User: I have a 66-residue minibinder and its target, a GNAT family acetyltransferase from Eubacteriales. How does the starting design sit?

Target: MNEKIDLSGVFSLAYIKKSRYTGSFHSMRYLLELKDGQIAATIYPGPYCFEVTPDNEKETAFFEYSPEGLNETVAWLNQCYDERYREKDTLLTGDETIQ

Starting design: PPYSQEAIDAAQNYLGKLYEKTGSAEVVRREAERMMEQNPEFKEYVEFLKHFIKVVEEIAADEAAN

Co-folded model of the target and the binder:
Amino acid sequence: MNEKIDLSGVFSLAYIKKSRYTGSFHSMRYLLELKDGQIAATIYPGPYCFEVTPDNEKETAFFEYSPEGLNETVAWLNQCYDERYREKDTLLTGDETIQ
Amino acid sequence: PPYSQEAIDAAQNYLGKLYEKTGSAEVVRREAERMMEQNPEFKEYVEFLKHFIKVVEEIAADEAAN
Repeated sequence: MNEKIDLSGVFSLAYIKKSRYTGSFHSMRYLLELKDGQIAATIYPGPYCFEVTPDNEKETAFFEYSPEGLNETVAWLNQCYDERYREKDTLLTGDETIQ
Repeated sequence: PPYSQEAIDAAQNYLGKLYEKTGSAEVVRREAERMMEQNPEFKEYVEFLKHFIKVVEEIAADEAAN
């Protein structure tokens, strides 16, 4: 499976300048926003929205607000998924051949 | 399914790419409205699309001003 989180650099940067960008990848949810001139990327588990999720279930990293910083953000999101969520998702789903 | 978080994420990605390709908030609005009309009972999805349209229109307004 070559599936990965992929975000458009130009559109995503423009978007987070206006509003929080929320997304998910399987069981991992993430939120991107502009804080103090930086990309603040937060991961958290579902199923609840960001606001209801307890702070101790959130992890945030900061990156430069630039195309390079967004690329680093995407890499970090994918690394978090691989390190913290992939195994759990495999155990929960069991079979990925379902149509 | 069209009602899952996956459906919301797919819509976000699709419409974002549509905006990048066309440069047009109007094209994105029309497509998002079509998607809402096809799924009127799924309130979270519809609310997401309404918000997404608003943000795209603000981006387009900024680009026109510059």

Reply: Every structure and outcome here is computed, not measured. The binder's first helix runs from the target's Y21–S24 strand to its S8 and F11, mostly making hydrogen bonds. Its third helix lays hydrophobic side chains against the target's F11, A14 and Y15, with polar contacts to K18 and S19 alongside. This design is the incumbent until a mutant beats it.

User: What about E20A/F52Y/E58I? E20 hydrogen-bonds to the target's S8 and F11 backbone, F52 rests on its F11 and Y15, and E58 on its K18.

Reply: The model makes this mutant less likely to bind. Y52 and I58 keep their partners, but A20 loses contact. Alanine has no polar side chain, so the missing hydrogen bonds are a plausible cause.

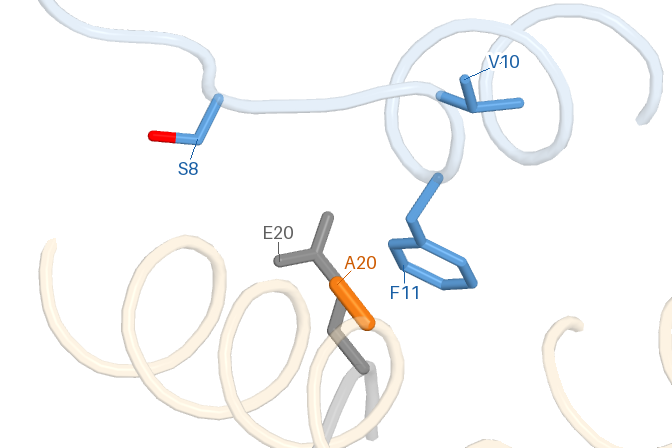
E20A near the target's S8, V10 and F11, with the old side chain gray, the new one orange and target residues blue. In every panel, a dashed line is a polar contact in that particular model; the text follows the consensus of the predictions, so the two can differ.

User: And D9Y/Y19W? D9 hydrogen-bonds to the target's S24 and lies against G23, while Y19 meets its F11.

Reply: Binding is predicted to be less likely. W19 still meets the target's F11, and Y9 lies against its T22, S24 and R29. The ring's bulk probably doesn't repay the lost hydrogen bonds.

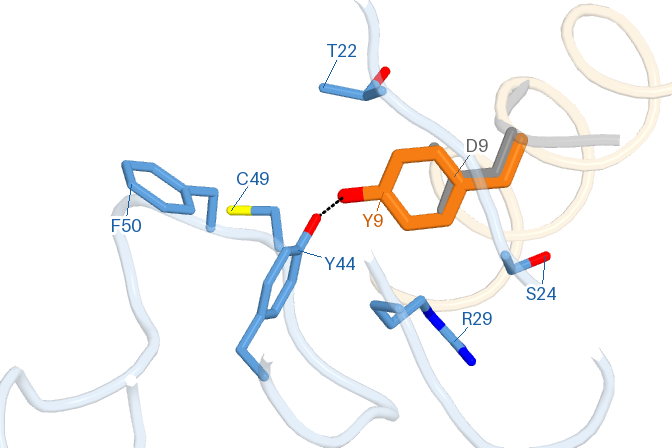
D9Y near the target's T22, S24 and R29, with the old binder laid onto the new pose.

User: D9T/V55M/I59M changes D9 along with V55, which touches the target's Y15, K18 and S19, and I59, which touches A14 and Y15.

Reply: It is less likely to bind, by the model. T9 keeps the bond to the target's S24 backbone but not its side chain. M55 keeps its partners, M59 adds F11, and binder N13 and K17 gain polar contacts. Those gains leave the decline poorly explained, though flexible methionines may cost more to hold still.

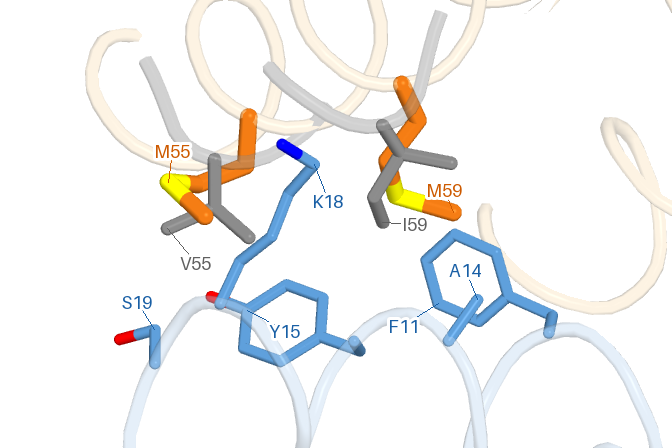
I59M and V55M beside the target's F11, A14, Y15, K18 and S19.

User: How does Q5F/E20S/D62W fare? Q5 grazes the target's S24, E20 bonds to its S8 and F11, and D62 forms a salt bridge with its K18.

Reply: The model finds it far less likely to bind and cannot place it reliably. Serine may be too short for E20's bonds, and tryptophan cannot form a salt bridge, but the effects can't be separated.

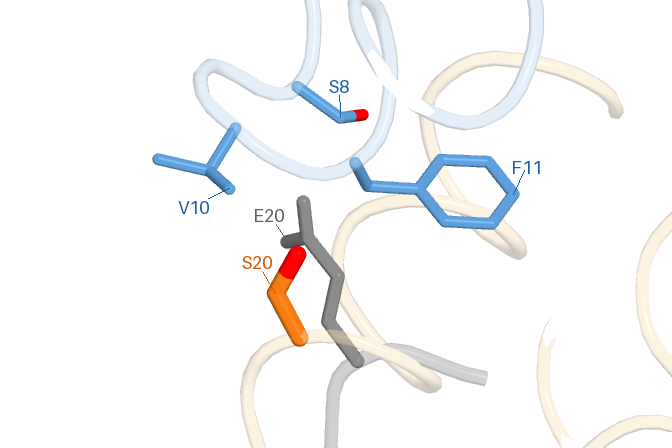
E20S near the target's S8, V10 and F11.

User: What of N13Q/K17Y/E58D? N13 and K17 have no lasting contact, and E58 leans on the target's K18.

Reply: Its predicted chance of binding is about the same, so the incumbent stays. Q13 brushes the target's D6, Y17 finds no partner, and D58 still meets K18. Little at the interface changes.

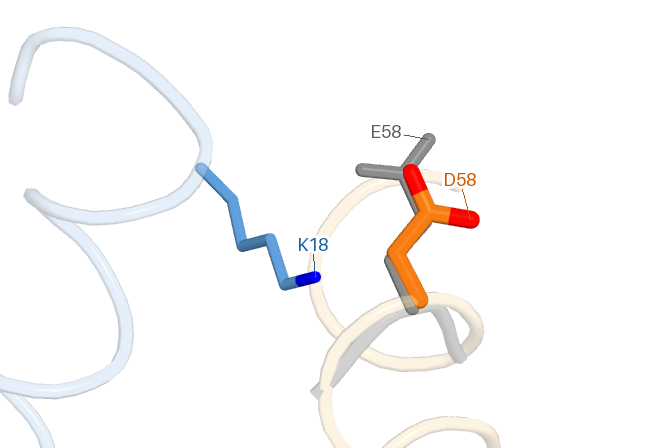
E58D beside the target's K18.

User: Take Q12Y/F52E/E58Y. Q12 hydrogen-bonds to the target's Y21 and T22 backbone, F52 covers its F11 and Y15, and E58 meets its K18.

Reply: Binding becomes far less likely in the model, with no dependable pose. A charge at binder position 52, against aromatic rings, is a likely culprit, though the other changes may contribute.

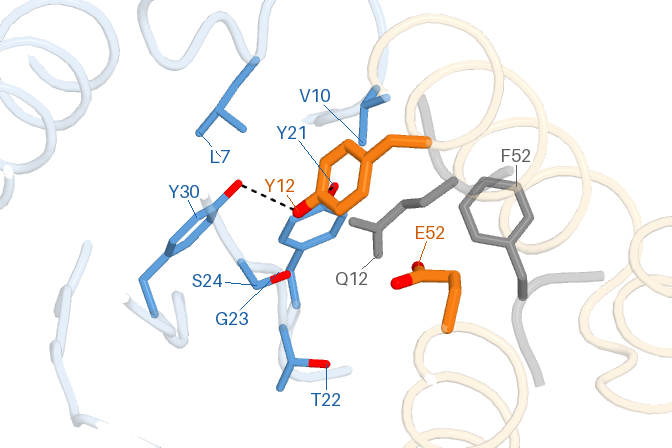
Q12Y and F52E with target residues including V10, Y21 and T22.

User: Q12E/F52L/I59V alters the same Q12 and F52, plus I59 on the target's A14 and Y15. What happens?

Reply: This mutant is far less likely to bind, by the model, and its placement is uncertain. Smaller side chains may underfill the hydrophobic patch, while glutamate lacks glutamine's hydrogen-bond donor.

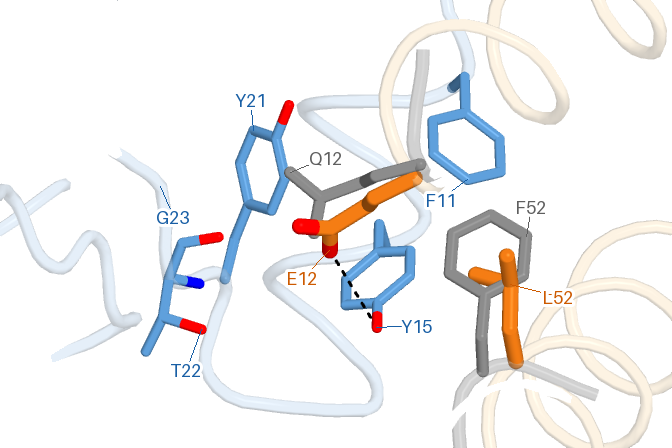
Q12E and F52L near the target's F11, Y15, Y21 and T22.

User: And Q5D/I59L, where Q5 skims the target's S24 and I59 sits on its A14 and Y15?

Reply: The prediction is that it is less likely to bind. D5 gains a salt bridge with the target's R29, and L59 trades Y15 for F11 and K18. Losing Y15 may matter more than gaining a salt bridge at the edge.

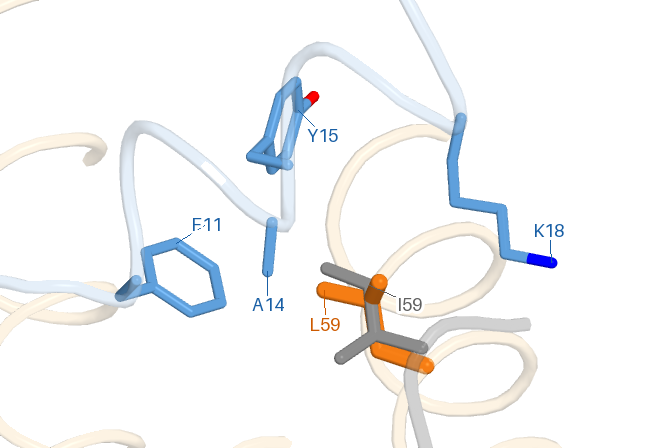
I59L among the target's F11, A14, Y15 and K18.

User: What about Q5E/G16W? Q5 only grazes the target's S24, and G16 its F11.

Reply: By the model, it is less likely to bind. E5 pairs with the target's R29 and W16 presses on F11, but D9 loses its bond to the target's S24 backbone, and E20 its bond to S8. The large ring may nudge the helix out of place.

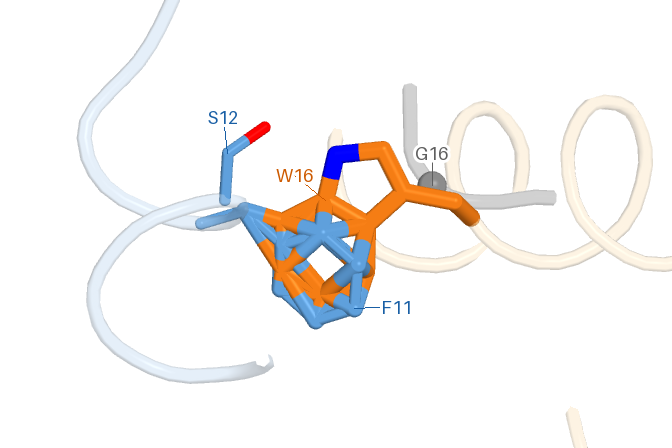
G16W beside the target's F11 and S12.

User: Consider Q12E/F52D/E58K. Q12 bonds to the target's Y21 and T22, F52 lies on its F11 and Y15, and E58 on its K18.

Reply: The model rates binding far less likely and settles on no trustworthy pose. D52 would put charge on a hydrophobic surface, and K58 could repel the target's K18. Positions 12 and 52 have changed together in each such mutant, so the blame stays uncertain.

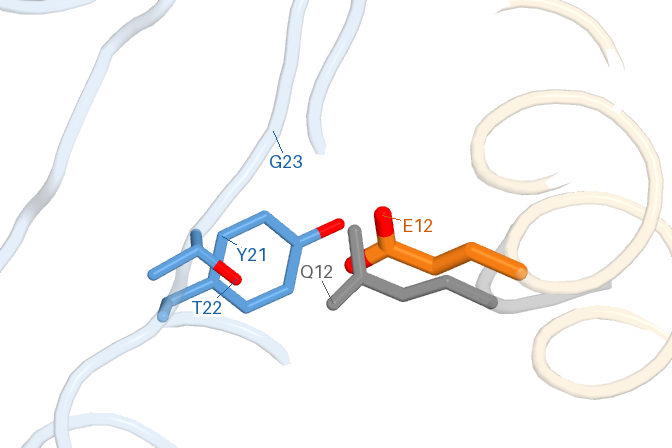
Q12E near the target's Y21, T22 and G23, with the mutant laid onto the earlier design's pose.

User: How about Q5S/D9L? Q5 brushes the target's S24, and D9 hydrogen-bonds to it.

Reply: It comes out less likely to bind in the model. S5 grazes the target's S24 as before, while L9 touches it without hydrogen bonds. That points to a need for polarity at binder position 9.

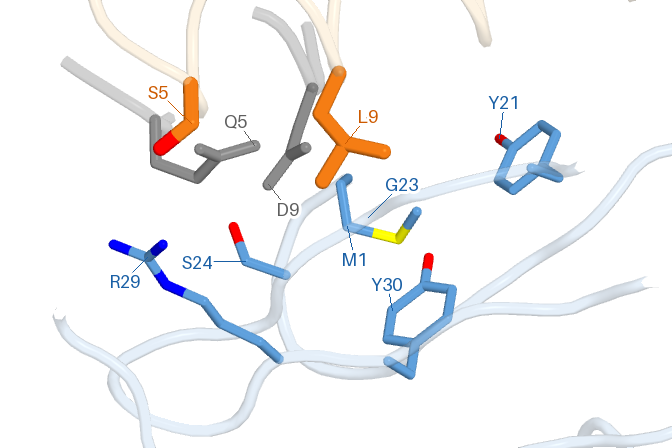
D9L and Q5S near the target's Y21, G23, S24 and R29.

User: And E20Q/F48L? E20 bonds to the target's S8 and F11 backbone, and F48 makes no regular contact.

Reply: This mutant is more likely to bind, by the model, and becomes the incumbent with both changes. The pose shifts: Q20 bonds to the target's S8 backbone, E6 to its H26 backbone, D9 to its Y21, and N13 to its D6. D9 gives up the target's S24 side chain, and Q12 its T22 bond and close fit against Y21. L48 stays off the target. The new polar network probably helps, but either change could cause the shift.

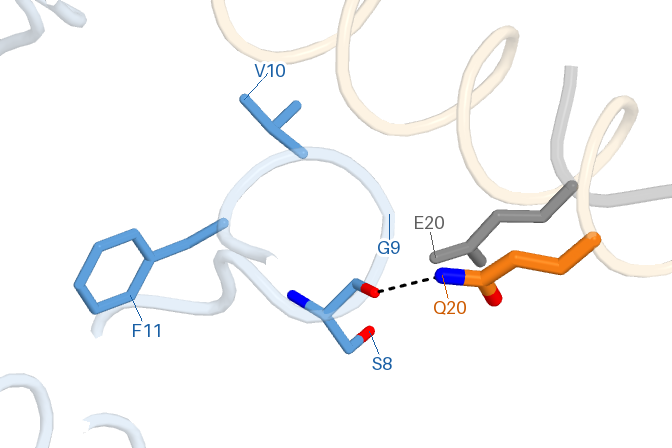
E20Q beside the target's S8, G9, V10 and F11.

User: What does P2G/N13E do? P2 skims the target's S24 and H26, while N13 now bonds to its D6 and the backbone of D6 and G9.

Reply: It makes binding far less likely, by the model. Neither new residue holds a contact, and E6 and D9 lose their bonds to the target's H26 and Y21. Glutamate probably repels the target's D6 and cannot donate hydrogen bonds as asparagine does.

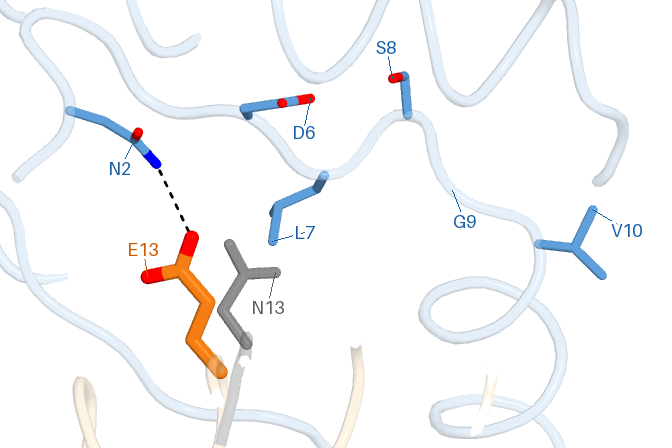
N13E facing the target's loop from D6 to V10.

User: N13Q/K17E/V55I alters that same N13, along with K17, now salt-bridged to the target's D6, and V55, on its Y15 and S19.

Reply: The model considers it less likely to bind. Q13 only brushes the target's D6 and E17 loses it, while I55 adds K18. The new bonds from E6, D9 and Q20 disappear, although D9 regains the target's S24 side chain. A mutant with N13Q was neutral earlier, but this pose seems to depend on the grip around D6.

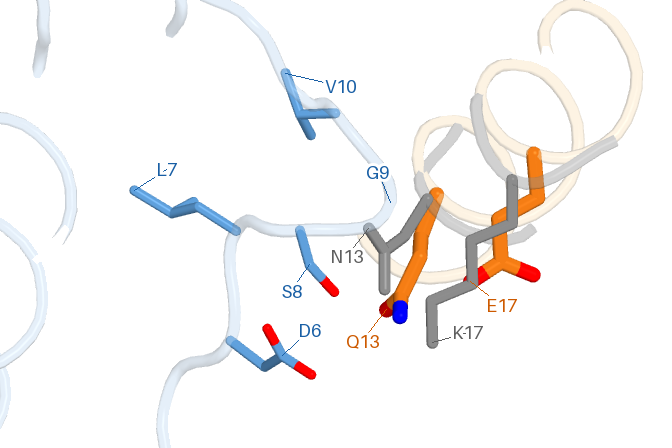
N13Q and K17E near the target's D6, S8 and G9.

User: What about E6W/K17Y/I59Y? E6 bonds to the target's H26 backbone, K17 pairs with its D6, and I59 meets its A14, Y15 and K18.

Reply: It is predicted to be far less likely to bind, with no reliable placement. The aromatic rings probably disrupt the polar anchors and may crowd the target's helix.

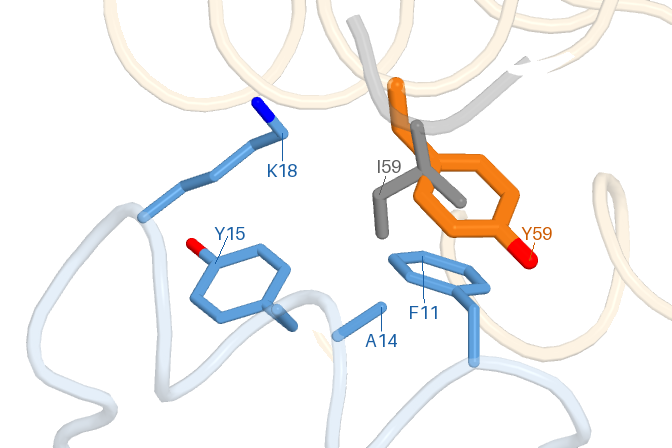
I59Y near the target's F11, A14, Y15 and K18.

User: And Q12I/K50E? Q12 hydrogen-bonds to the target's Y21, and K50 has no stable contact.

Reply: By the model, it is about as likely to bind, so neither change is kept. I12 rests on the target's V10, N13 gains a bond to that residue's backbone, and E50 stays uninvolved. These gains may simply offset the lost hydrogen bond.

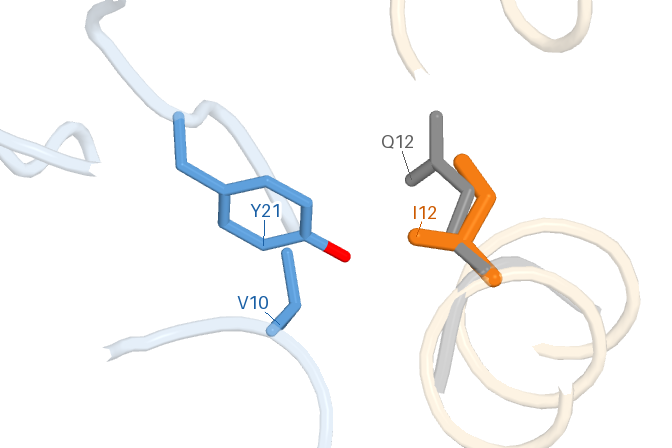
Q12I beside the target's V10 and Y21.

User: How does Q12I/E37R/F42Y compare? Q12 has that bond to the target's Y21, while E37 and F42 hold no contact.

Reply: Binding is more likely, by the model, and this mutant becomes the incumbent with all three changes. I12 lies against both V10 and Y21 of the target, a good setting for a hydrophobic side chain. R37 and Y42 stay off the target. Since Q12I with K50E gave no gain, they may help indirectly, but the contacts don't show how.

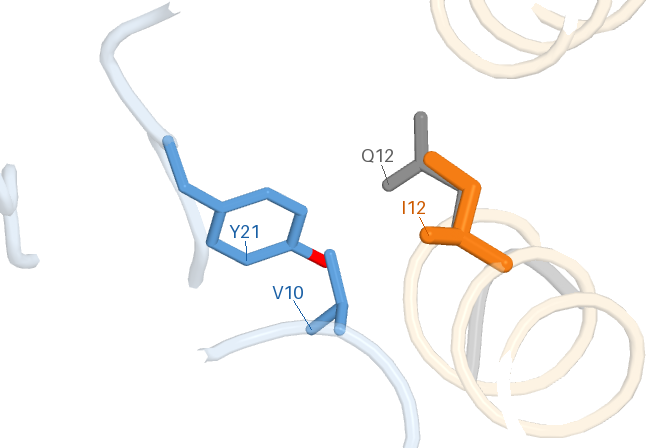
Q12I with the target's V10 and Y21.

User: What of P2G/N13E/N39D? P2 and N39 have no lasting contact, and N13 bonds to the target's D6 and the backbone of D6, S8 and G9.

Reply: The model makes it less likely to bind. The pose shifts, and G2's backbone bonds to the target's R29, but E13 only grazes its D6 and Y21, and D39 touches nothing. E6 and D9 again lose their bonds to the target's H26 and Y21. Losing asparagine's bonds is the likeliest cause, though N13E always comes with P2G.

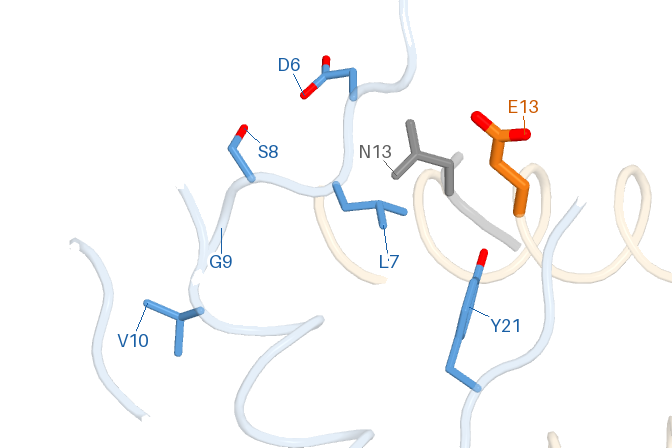
N13E near the target's D6, S8, G9 and Y21.

User: Which design is best overall, and what does this target want?

Reply: The best carries Q12I/E20Q/E37R/F42Y/F48L. By the model, it is far more likely to bind than the start, and its interface is confidently predicted.

Final design: PPYSQEAIDAAINYLGKLYQKTGSAEVVRREAERMMRQNPEYKEYVELLKHFIKVVEEIAADEAAN

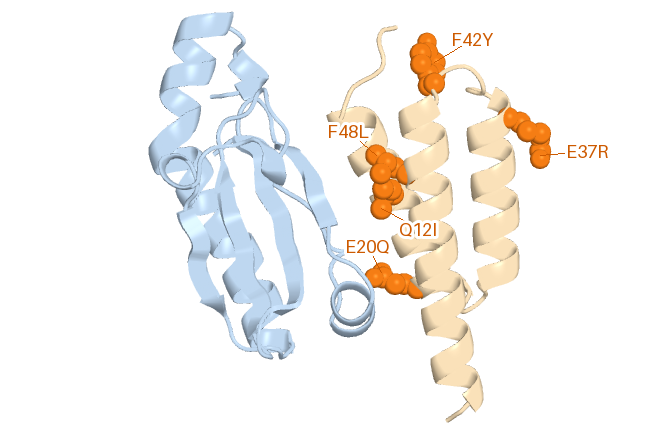
The final complex, with the target pale blue, the binder pale orange and side chains that differ from the start as orange spheres.

On the binder's first helix, the predictions favor polar side chains matched to the target's loops and strand. N13 and K17 hold the target's D6 region, Q20 its S8 backbone, D9 its Y21 and S24 backbone, and E6 its H26 backbone. Among them, hydrophobic I12 fits against the target's V10 and Y21.

On the third helix, they favor hydrophobic F52, V55 and I59 around the target's Y15. H51 hydrogen-bonds to the target's S19, and acidic E58 and D62 flank its K18.

The predictions disfavor acids at binder positions 13 and 17 near the target's D6, charge at 52, very short side chains at 20, and bulky rings in place of polar anchors. Reaching the target's R29 brings no net gain in these mutants. Because the changes always come in groups, each preference remains an inference.